# Side-chain substitutions in a minibinder against a Mut7-C domain protein

The target was a bacterial Mut7-C RNAse domain-containing protein, possibly represented here by a single domain. Its binding site spanned several helices and neighbouring loops and strands, mixing nonpolar and charged side chains. All structures, and every gain, loss or neutral effect described, were computed rather than measured.

Target sequence: MKFAADRMLGKLARWLRLLGYDTIYFNEICNDQFLALAKEGRILLSRNTRLKDKVETERFLFIESDDFRAQLQEVFGKLALTPDPEKFFTRCILCNGALEPVEASNVIENVPDYVLTAHSKFSRCNRCRKVYWPGTHVTRSLDEIERLFATRKST

Starting 94-residue binder: MSDKEIVKELVKAFQEGKISSSETVKRIRSKFGGSSIYLALEVLKEMLGDEKKRNVAMILFVQFALENSDDDDDELLQALMSLFQSIKSSSSSQ

In silico complex, binder last:
Amino acid sequence: MKFAADRMLGKLARWLRLLGYDTIYFNEICNDQFLALAKEGRILLSRNTRLKDKVETERFLFIESDDFRAQLQEVFGKLALTPDPEKFFTRCILCNGALEPVEASNVIENVPDYVLTAHSKFSRCNRCRKVYWPGTHVTRSLDEIERLFATRKST
Amino acid sequence: MSDKEIVKELVKAFQEGKISSSETVKRIRSKFGGSSIYLALEVLKEMLGDEKKRNVAMILFVQFALENSDDDDDELLQALMSLFQSIKSSSSSQ
């Protein structure tokens, strides 16, 4: 299942990418070009009321909430989706490129030597070419996430 | 029953399909307020070491991250990507 999100849904698009969904995000797009993406098999996500009044395609989902947490629940509820952890973190959240496995020999100049000796599994975005590798220590990665939660508003 | 055991019972209800991931997190937050994230993280850290419970933990980590997101979530999302790639690459079959 693939999505296209308009300018009001940038955070929703990033979260959908995190969960492994191919989600094109448009900061600007004209209405006719946006609607044409449904013919390519994408579900259109929009809060644009002018499109809501003109829509005849089953591949358009009007997003009612202005809170992105509720927006994600709307998408999952209305489309009967369940999270699939096998898809998690298979897409670049920044550019929507697929993350593909890559051999260490192909990234040797972009990765510190200690990472190359500790890991054999690397990923690279097929669009922006950013290289990803596992954290060297799961416990430290968990502590960093805990620190980030502590600095955020939890309401 | 300890606060940690209460969290474990709610996570078990999620595993058994009795409540959703959203409802699981909602109930934890309702019982413990702002401190709920640290208790949940302790339970989820233990589960990440168990291959049978890892996927459940990943789903709940994402749900907690969603509930704690704000306009500055780029760093959090990148930290989650790094963590879960590390977990997937450290499969017990290797």
């Amino acid at each position: 299942m693939k999505f296209a999100a308009d300018r009001m849904l940038g955070k929703l698009a990033r979260w959908l990418r995190l969960l492994g969904y191919d989600t094109i995000y448009f900061n600007e797009i004209c209405n006719d070009q946006f609607l044409a993406l449904a013919k390519e098999g994408r579900i259109l996500l929009s809060r644009n009321t002018r499109l809501k009044d003109k829509v005849e395609t089953e591949r358009f989902l009007f997003i009612e909430s202005d809170d992105f947490r509720a927006q994600l629940q709307e998408v999952f509820g209305k489309l009967a989706l369940t999270p699939d952890p096998e898809k998690f973190f298979t897409r670049c959240i920044l550019c929507n490129g697929a993350l593909e496995p890559v051999e260490a020999s192909n990234v040797i100049e972009n990765v510190p030597d200690y990472v190359l000796t500790a890991h054999s599994k690397f990923s690279r975005c097929n669009r922006c070419r950013k290289v990803y590798w596992p954290g060297t220590h799961v416990t430290r990665s968990l502590d960093e996430i805990e620190r980030l939660f502590a600095t955020r508003k939890s309401t | 029953m300890s606060d940690k055991e209460i969290v474990k019972e709610l996570v078990k209800a999620f595993q058994e399909g009795k409540i959703s991931s959203s409802e699981t997190v909602k109930r934890i937050r309702s019982k413990f307020g702002g401190s709920s994230i640290y208790l949940a993280l302790e339970v989820l850290k233990e589960m990440l070491g168990d291959e049978k419970k890892r996927n459940v933990a990943m789903i709940l980590f994402v749900q907690f991250a969603l509930e704690n997101s704000d306009d500055d979530d780029d760093e959090l999302l990148q930290a989650l990507m790094s963590l879960f790639q590390s977990i997937k690459s450290s499969s017990s079959s290797q």

Each variant was made from the best design so far and compared with it. All substitutions were in the binder.

## 1. V62→I/L83→F

Predicted affinity fell with V62→I/L83→F. In binder helix 4, V62 had rested against target L19 and F88, and isoleucine also reached F89. In helix 5, L83 had packed against target S141, L142 and I145, whereas phenylalanine made no stable contact. That lost packing was a plausible cause, although neither substitution was tested alone. The starting design was kept.

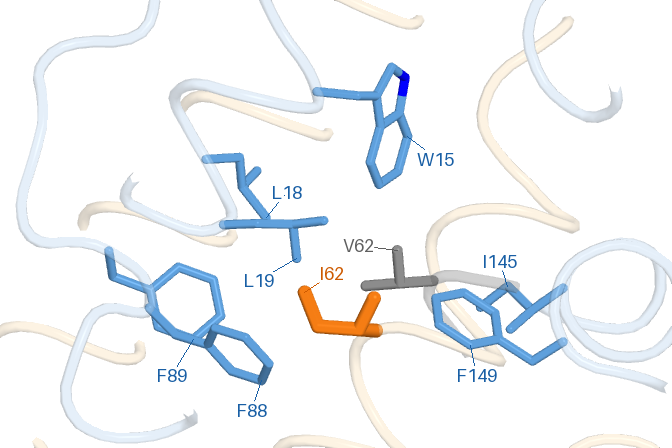
V62→I near target L19, F88 and F89, with the old side chain gray, the new one orange and target residues blue. Dashes in these pictures mark polar contacts in a single prediction; a bond that most other predictions lack is treated as absent in the text.

## 2. L66→I

L66→I was predicted to boost binding and was carried forward. Like leucine, this helix 4 isoleucine touched target W15, R69 and L72 and made a backbone hydrogen bond to R69, but it gave up target F68. Nearby, binder E67 and S69 gained hydrogen bonds to target R69 and K11, respectively, while some contacts elsewhere lapsed. Branching closer to the backbone may have seated this helix end more favorably.

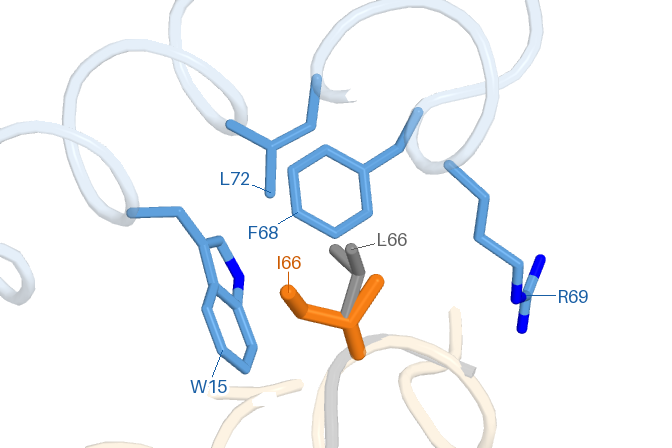
L66→I with target W15, F68, R69 and L72.

## 3. A79→K

A79→K left predicted affinity essentially unchanged and was not retained. The helix 5 alanine had only grazed target E144, I145 and L148. Lysine formed a salt bridge with E144 and lay against I145, while binder S86 lost contact with target V138. The cost of desolvating and ordering a flexible lysine may have offset the new charge pair.

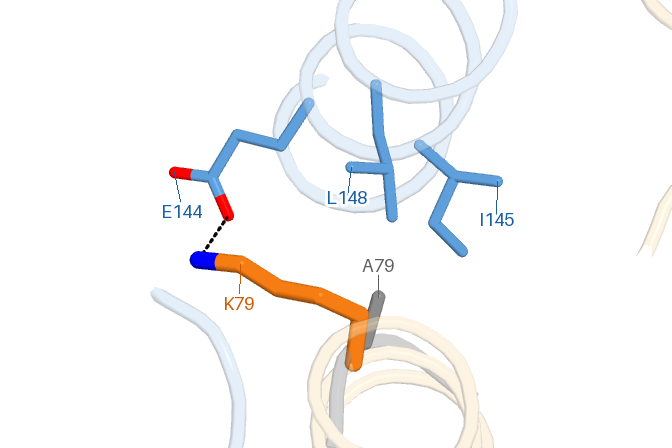
A79→K with target E144, I145 and L148.

## 4. N55→S

The score was about level for N55→S, so asparagine stayed. Both residues leaned on target P85 from binder helix 4, suggesting that either small polar side chain sufficed. Elsewhere, binder S82 and Q85 gained hydrogen bonds and I66 lost its packing against target R69, with no evident net effect.

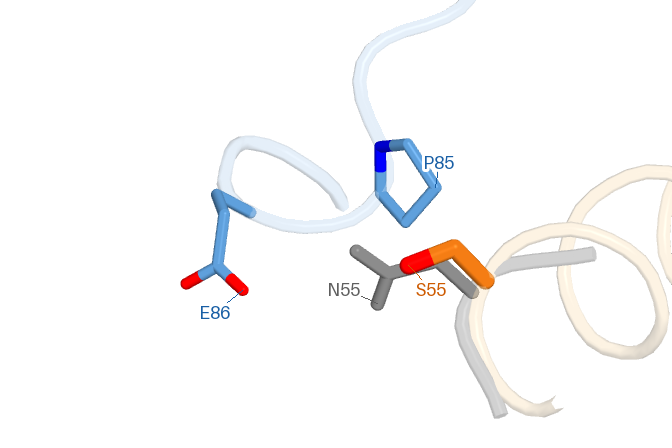
N55→S beside target P85 and E86.

## 5. D73→K/S82→T

D73→K/S82→T produced a large predicted loss and was discarded. At the start of binder helix 5, D73 had formed salt bridges with target K11 and R14 and a hydrogen bond with W15. Lysine kept none of these and brought positive charge to a basic patch. T82 rested on target P134, which serine had scarcely reached. The charge reversal was the likelier cause, but it was not isolated.

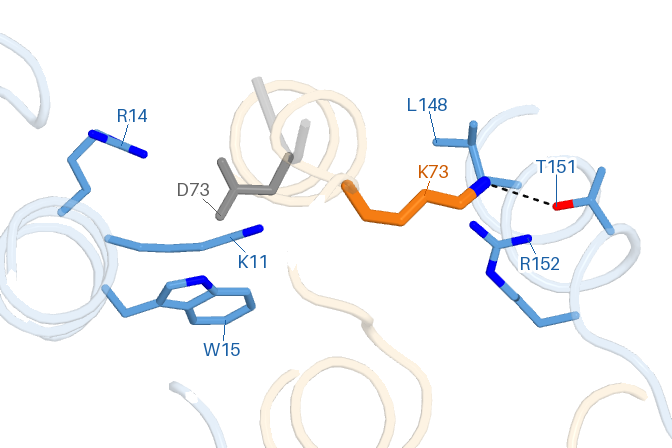
D73→K near target K11, R14, W15 and R152.

## 6. S22→F/N68→Y

S22→F/N68→Y was superior by the score and became the best design so far. In binder helix 2, F22 replaced serine's hydrogen bond to target Q73 with packing against the same residue. In helix 4, Y68 kept asparagine's contact with target F149 and extended to K153. Binder D73 also exchanged target R14 for R152 as a salt-bridge partner. The aromatic rings may have covered more surface, though their separate contributions were unknown.

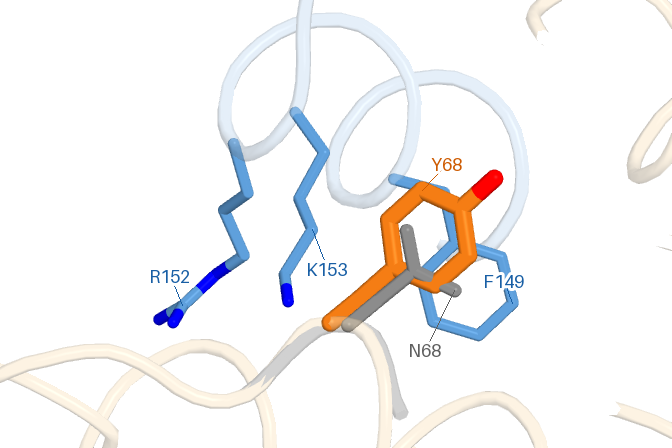
N68→Y with target F149, R152 and K153.

## 7. M81→G/Q85→M

Predicted affinity rose with M81→G/Q85→M, and both helix 5 substitutions were carried forward. Glycine surrendered the packing of M81 against target F89, I93 and Y132. Meanwhile M85 spread across target F89, F122, S123, Y132, W133 and P134, where glutamine had touched only P134. A flexible nonpolar side chain suited this aromatic patch, and shrinking residue 81 may have made room for it. The gain could be assigned only to the pair.

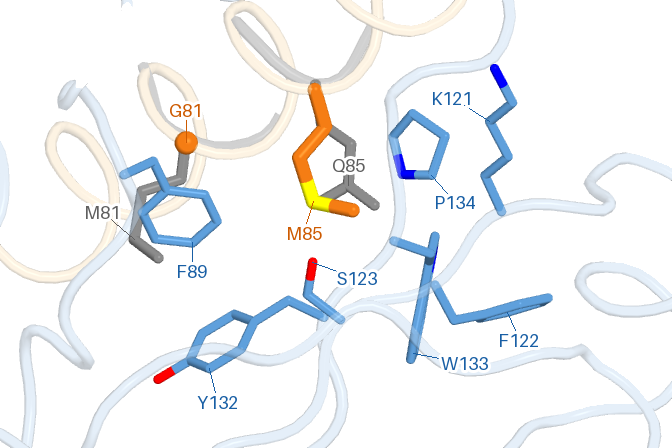
Q85→M and M81→G with target F89, F122, Y132, W133 and P134.

## 8. M58→N/V62→R

M58→N/V62→R was predicted to diminish binding sharply and was dropped. In binder helix 4, M58 had covered target P85 and F88, and V62 had met target L19 and F88. The variant could not be placed on the target with confidence, so its contacts were unknown. Putting an amide and a bulky charge against this nonpolar surface probably disrupted the fit.

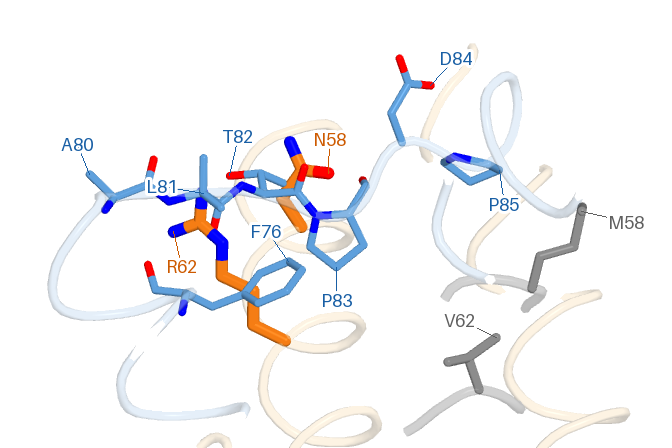
V62→R and M58→N, overlaid on the earlier design's pose, near target L81, P83 and P85.

## 9. F61→L/F84→D

F61→L/F84→D was expected neither to help nor to hurt, and was not adopted. In binder helix 4, residue 61 shifted from target L142 to I145 and F149, remaining on nonpolar surface. In helix 5, D84 still contacted target F88 and F89, as phenylalanine had. Aspartate is usually a poor partner for aromatic rings, so either the position was partly exposed or L61 and small contact gains elsewhere compensated.

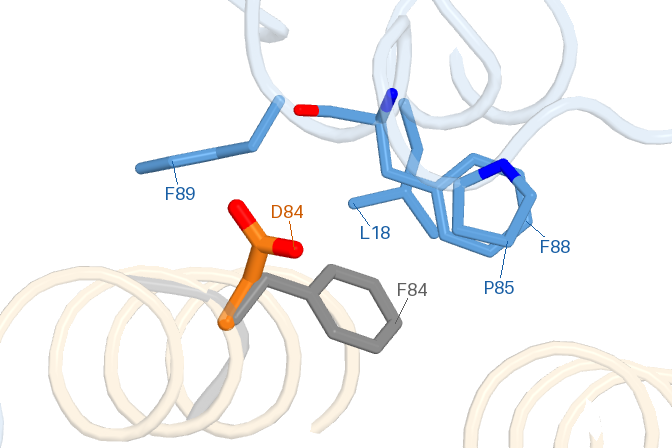
F84→D with target L18, P85, F88 and F89.

## 10. D70→L/M85→R

A large predicted loss followed D70→L/M85→R, which was set aside. Binder D70, in the loop between helices 4 and 5, had formed a salt bridge with target R152 and a backbone hydrogen bond to K11. Binder M85 had covered the aromatic patch around target Y132. No reliable binding arrangement emerged for the variant. Removing an acid from a basic region and adding a charge to a largely nonpolar one could each have contributed.

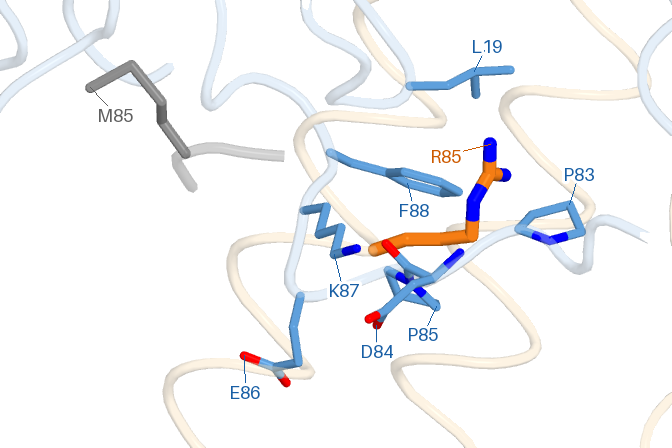
M85→R, overlaid on the earlier design's pose, near target L19, P85 and F88.

## 11. D73→L/G81→M

D73→L/G81→M was far inferior by the score and was not kept. Binder L73 lay against target K11, W15 and F68, but could not reproduce aspartate's salt bridges to K11 and R152 or its hydrogen bond to W15. Binder S69 also lost its hydrogen bond to target K11. The restored M81 touched target F89 and Y132, possibly competing with binder M85. As in variant 5, removing D73 accompanied a large predicted loss, again alongside another substitution.

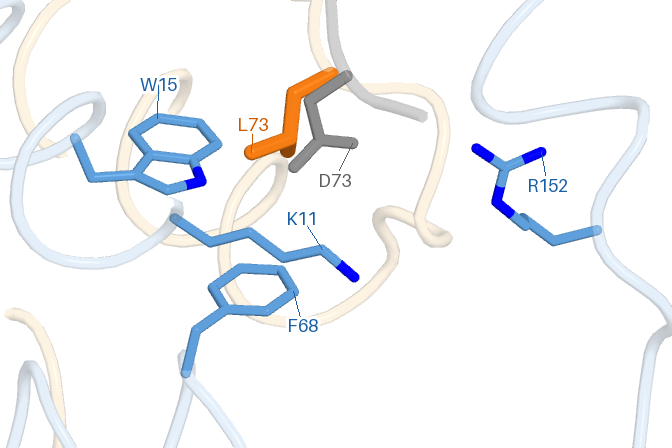
D73→L with target K11, W15, F68 and R152.

## 12. F84→K

Predicted affinity fell steeply with F84→K, so phenylalanine remained. It had packed from binder helix 5 against target F88 and F89, and the lysine variant yielded no dependable model of the complex. Because aspartate had been tolerated here alongside F61→L, loss of the ring was an incomplete explanation. Lysine's length or positive charge may have been the difficulty.

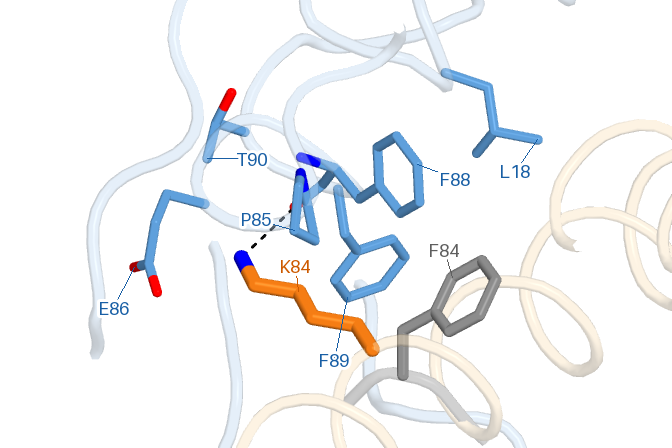
F84→K near target L18, F88, F89 and T90.

## 13. S82→N

S82→N had no clear predicted effect and was not carried forward. In the best design so far, this helix 5 serine hydrogen-bonded to the backbone of target W133, and its own backbone bonded to that of G135. Asparagine only brushed that loop. Binder M85 lost target F122, while binder Q78 gained target Y132. The serine's hydrogen bonds therefore appeared dispensable, perhaps because water could replace them.

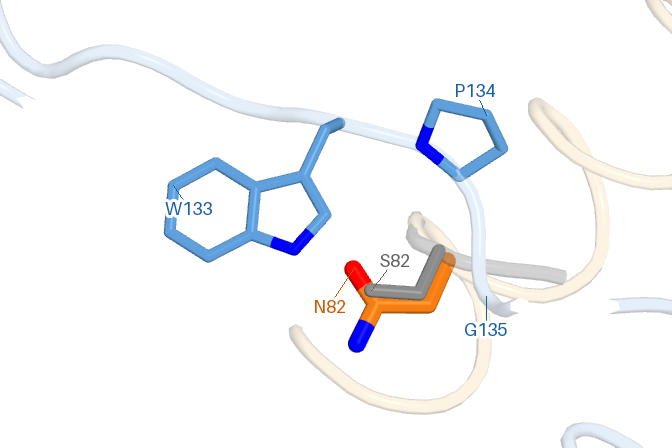
S82→N beside target W133, P134 and G135.

## 14. R29→F/L41→F

Predicted affinity held steady with R29→F/L41→F, and the best design so far was unchanged. In binder helix 2, F29 lost the hydrogen bonds that arginine had made to target S154 and the T155 backbone. In helix 3, F41 kept leucine's contacts with target E146 and F149 and added L142 and I145. Broader packing may have balanced the lost bonds, or both effects may have been small.

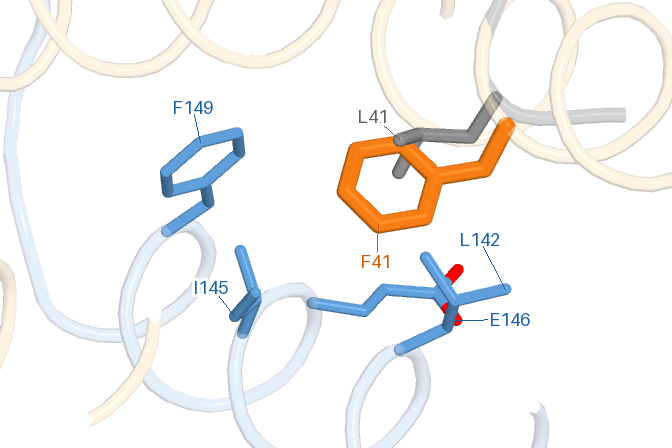
L41→F with target L142, I145, E146 and F149.

## 15. G81→W/S86→A

G81→W/S86→A was expected to hurt binding severely and was discarded. In binder helix 5, W81 reached target F89, L99 and Y132, while A86 lost serine's hydrogen bond to the target G135 backbone and its packing against V138. Farther away, binder S69, D70 and D73 lost contacts with target K11, R152 and W15, respectively. The bulky indole may have displaced the helix, although the alanine's contribution was not separated.

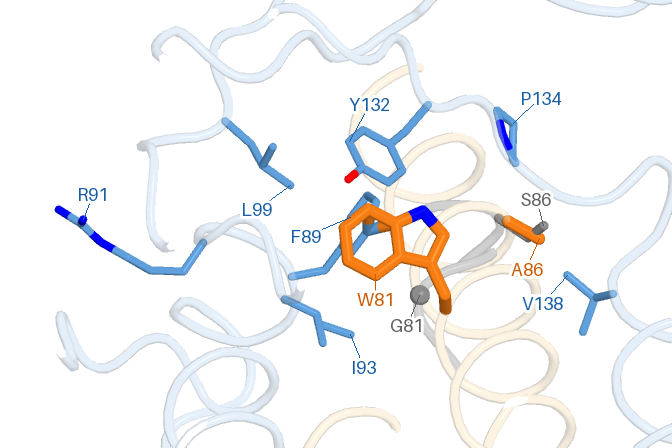
G81→W and S86→A with target F89, L99, Y132, P134 and V138.

## The resulting design and what the target favored

The best design overall was variant 7, carrying S22→F/L66→I/N68→Y/M81→G/Q85→M. It was far superior to the start by the score, and its interface was predicted with confidence.

Final sequence: MSDKEIVKELVKAFQEGKISSFETVKRIRSKFGGSSIYLALEVLKEMLGDEKKRNVAMILFVQFAIEYSDDDDDELLQALGSLFMSIKSSSSSQ

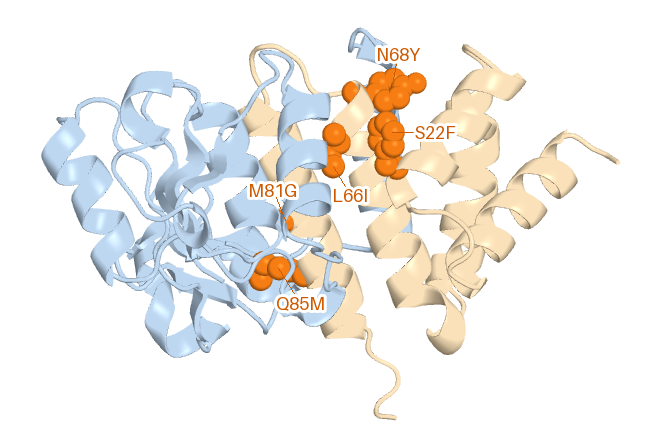
The final complex, with the target pale blue, the binder pale orange and side chains that differ from the start as orange spheres.

The predictions favored a broad nonpolar face built mainly from binder helices 4 and 5. Binder M58 and V62 covered the surface around target F88, while I66, L76, L77 and L80 surrounded target W15. Binder L83 met target L142 and I145, and M85 covered the aromatic patch around target Y132, favored in combination with glycine at 81. Aromatic residues at binder positions 22 and 68 were also favored as a pair.

Beside this face, the predictions favored acidic binder residues opposite target K11, R14 and R152. D70, D73 and D74 supplied that charge, with the most consistent evidence for D73. Binder positions 55, 79 and 82 each accepted an alternative with little predicted effect.

The substitutions to avoid were lysine at binder position 84 and, on the evidence of paired changes, removal of the acid at 70 or 73, polar or charged residues at 58 and 62, arginine at 85, bulk at 81 alongside M85, and the V62→I/L83→F combination. Added contacts did not reliably raise predicted affinity, particularly when existing packing or charge pairing was lost.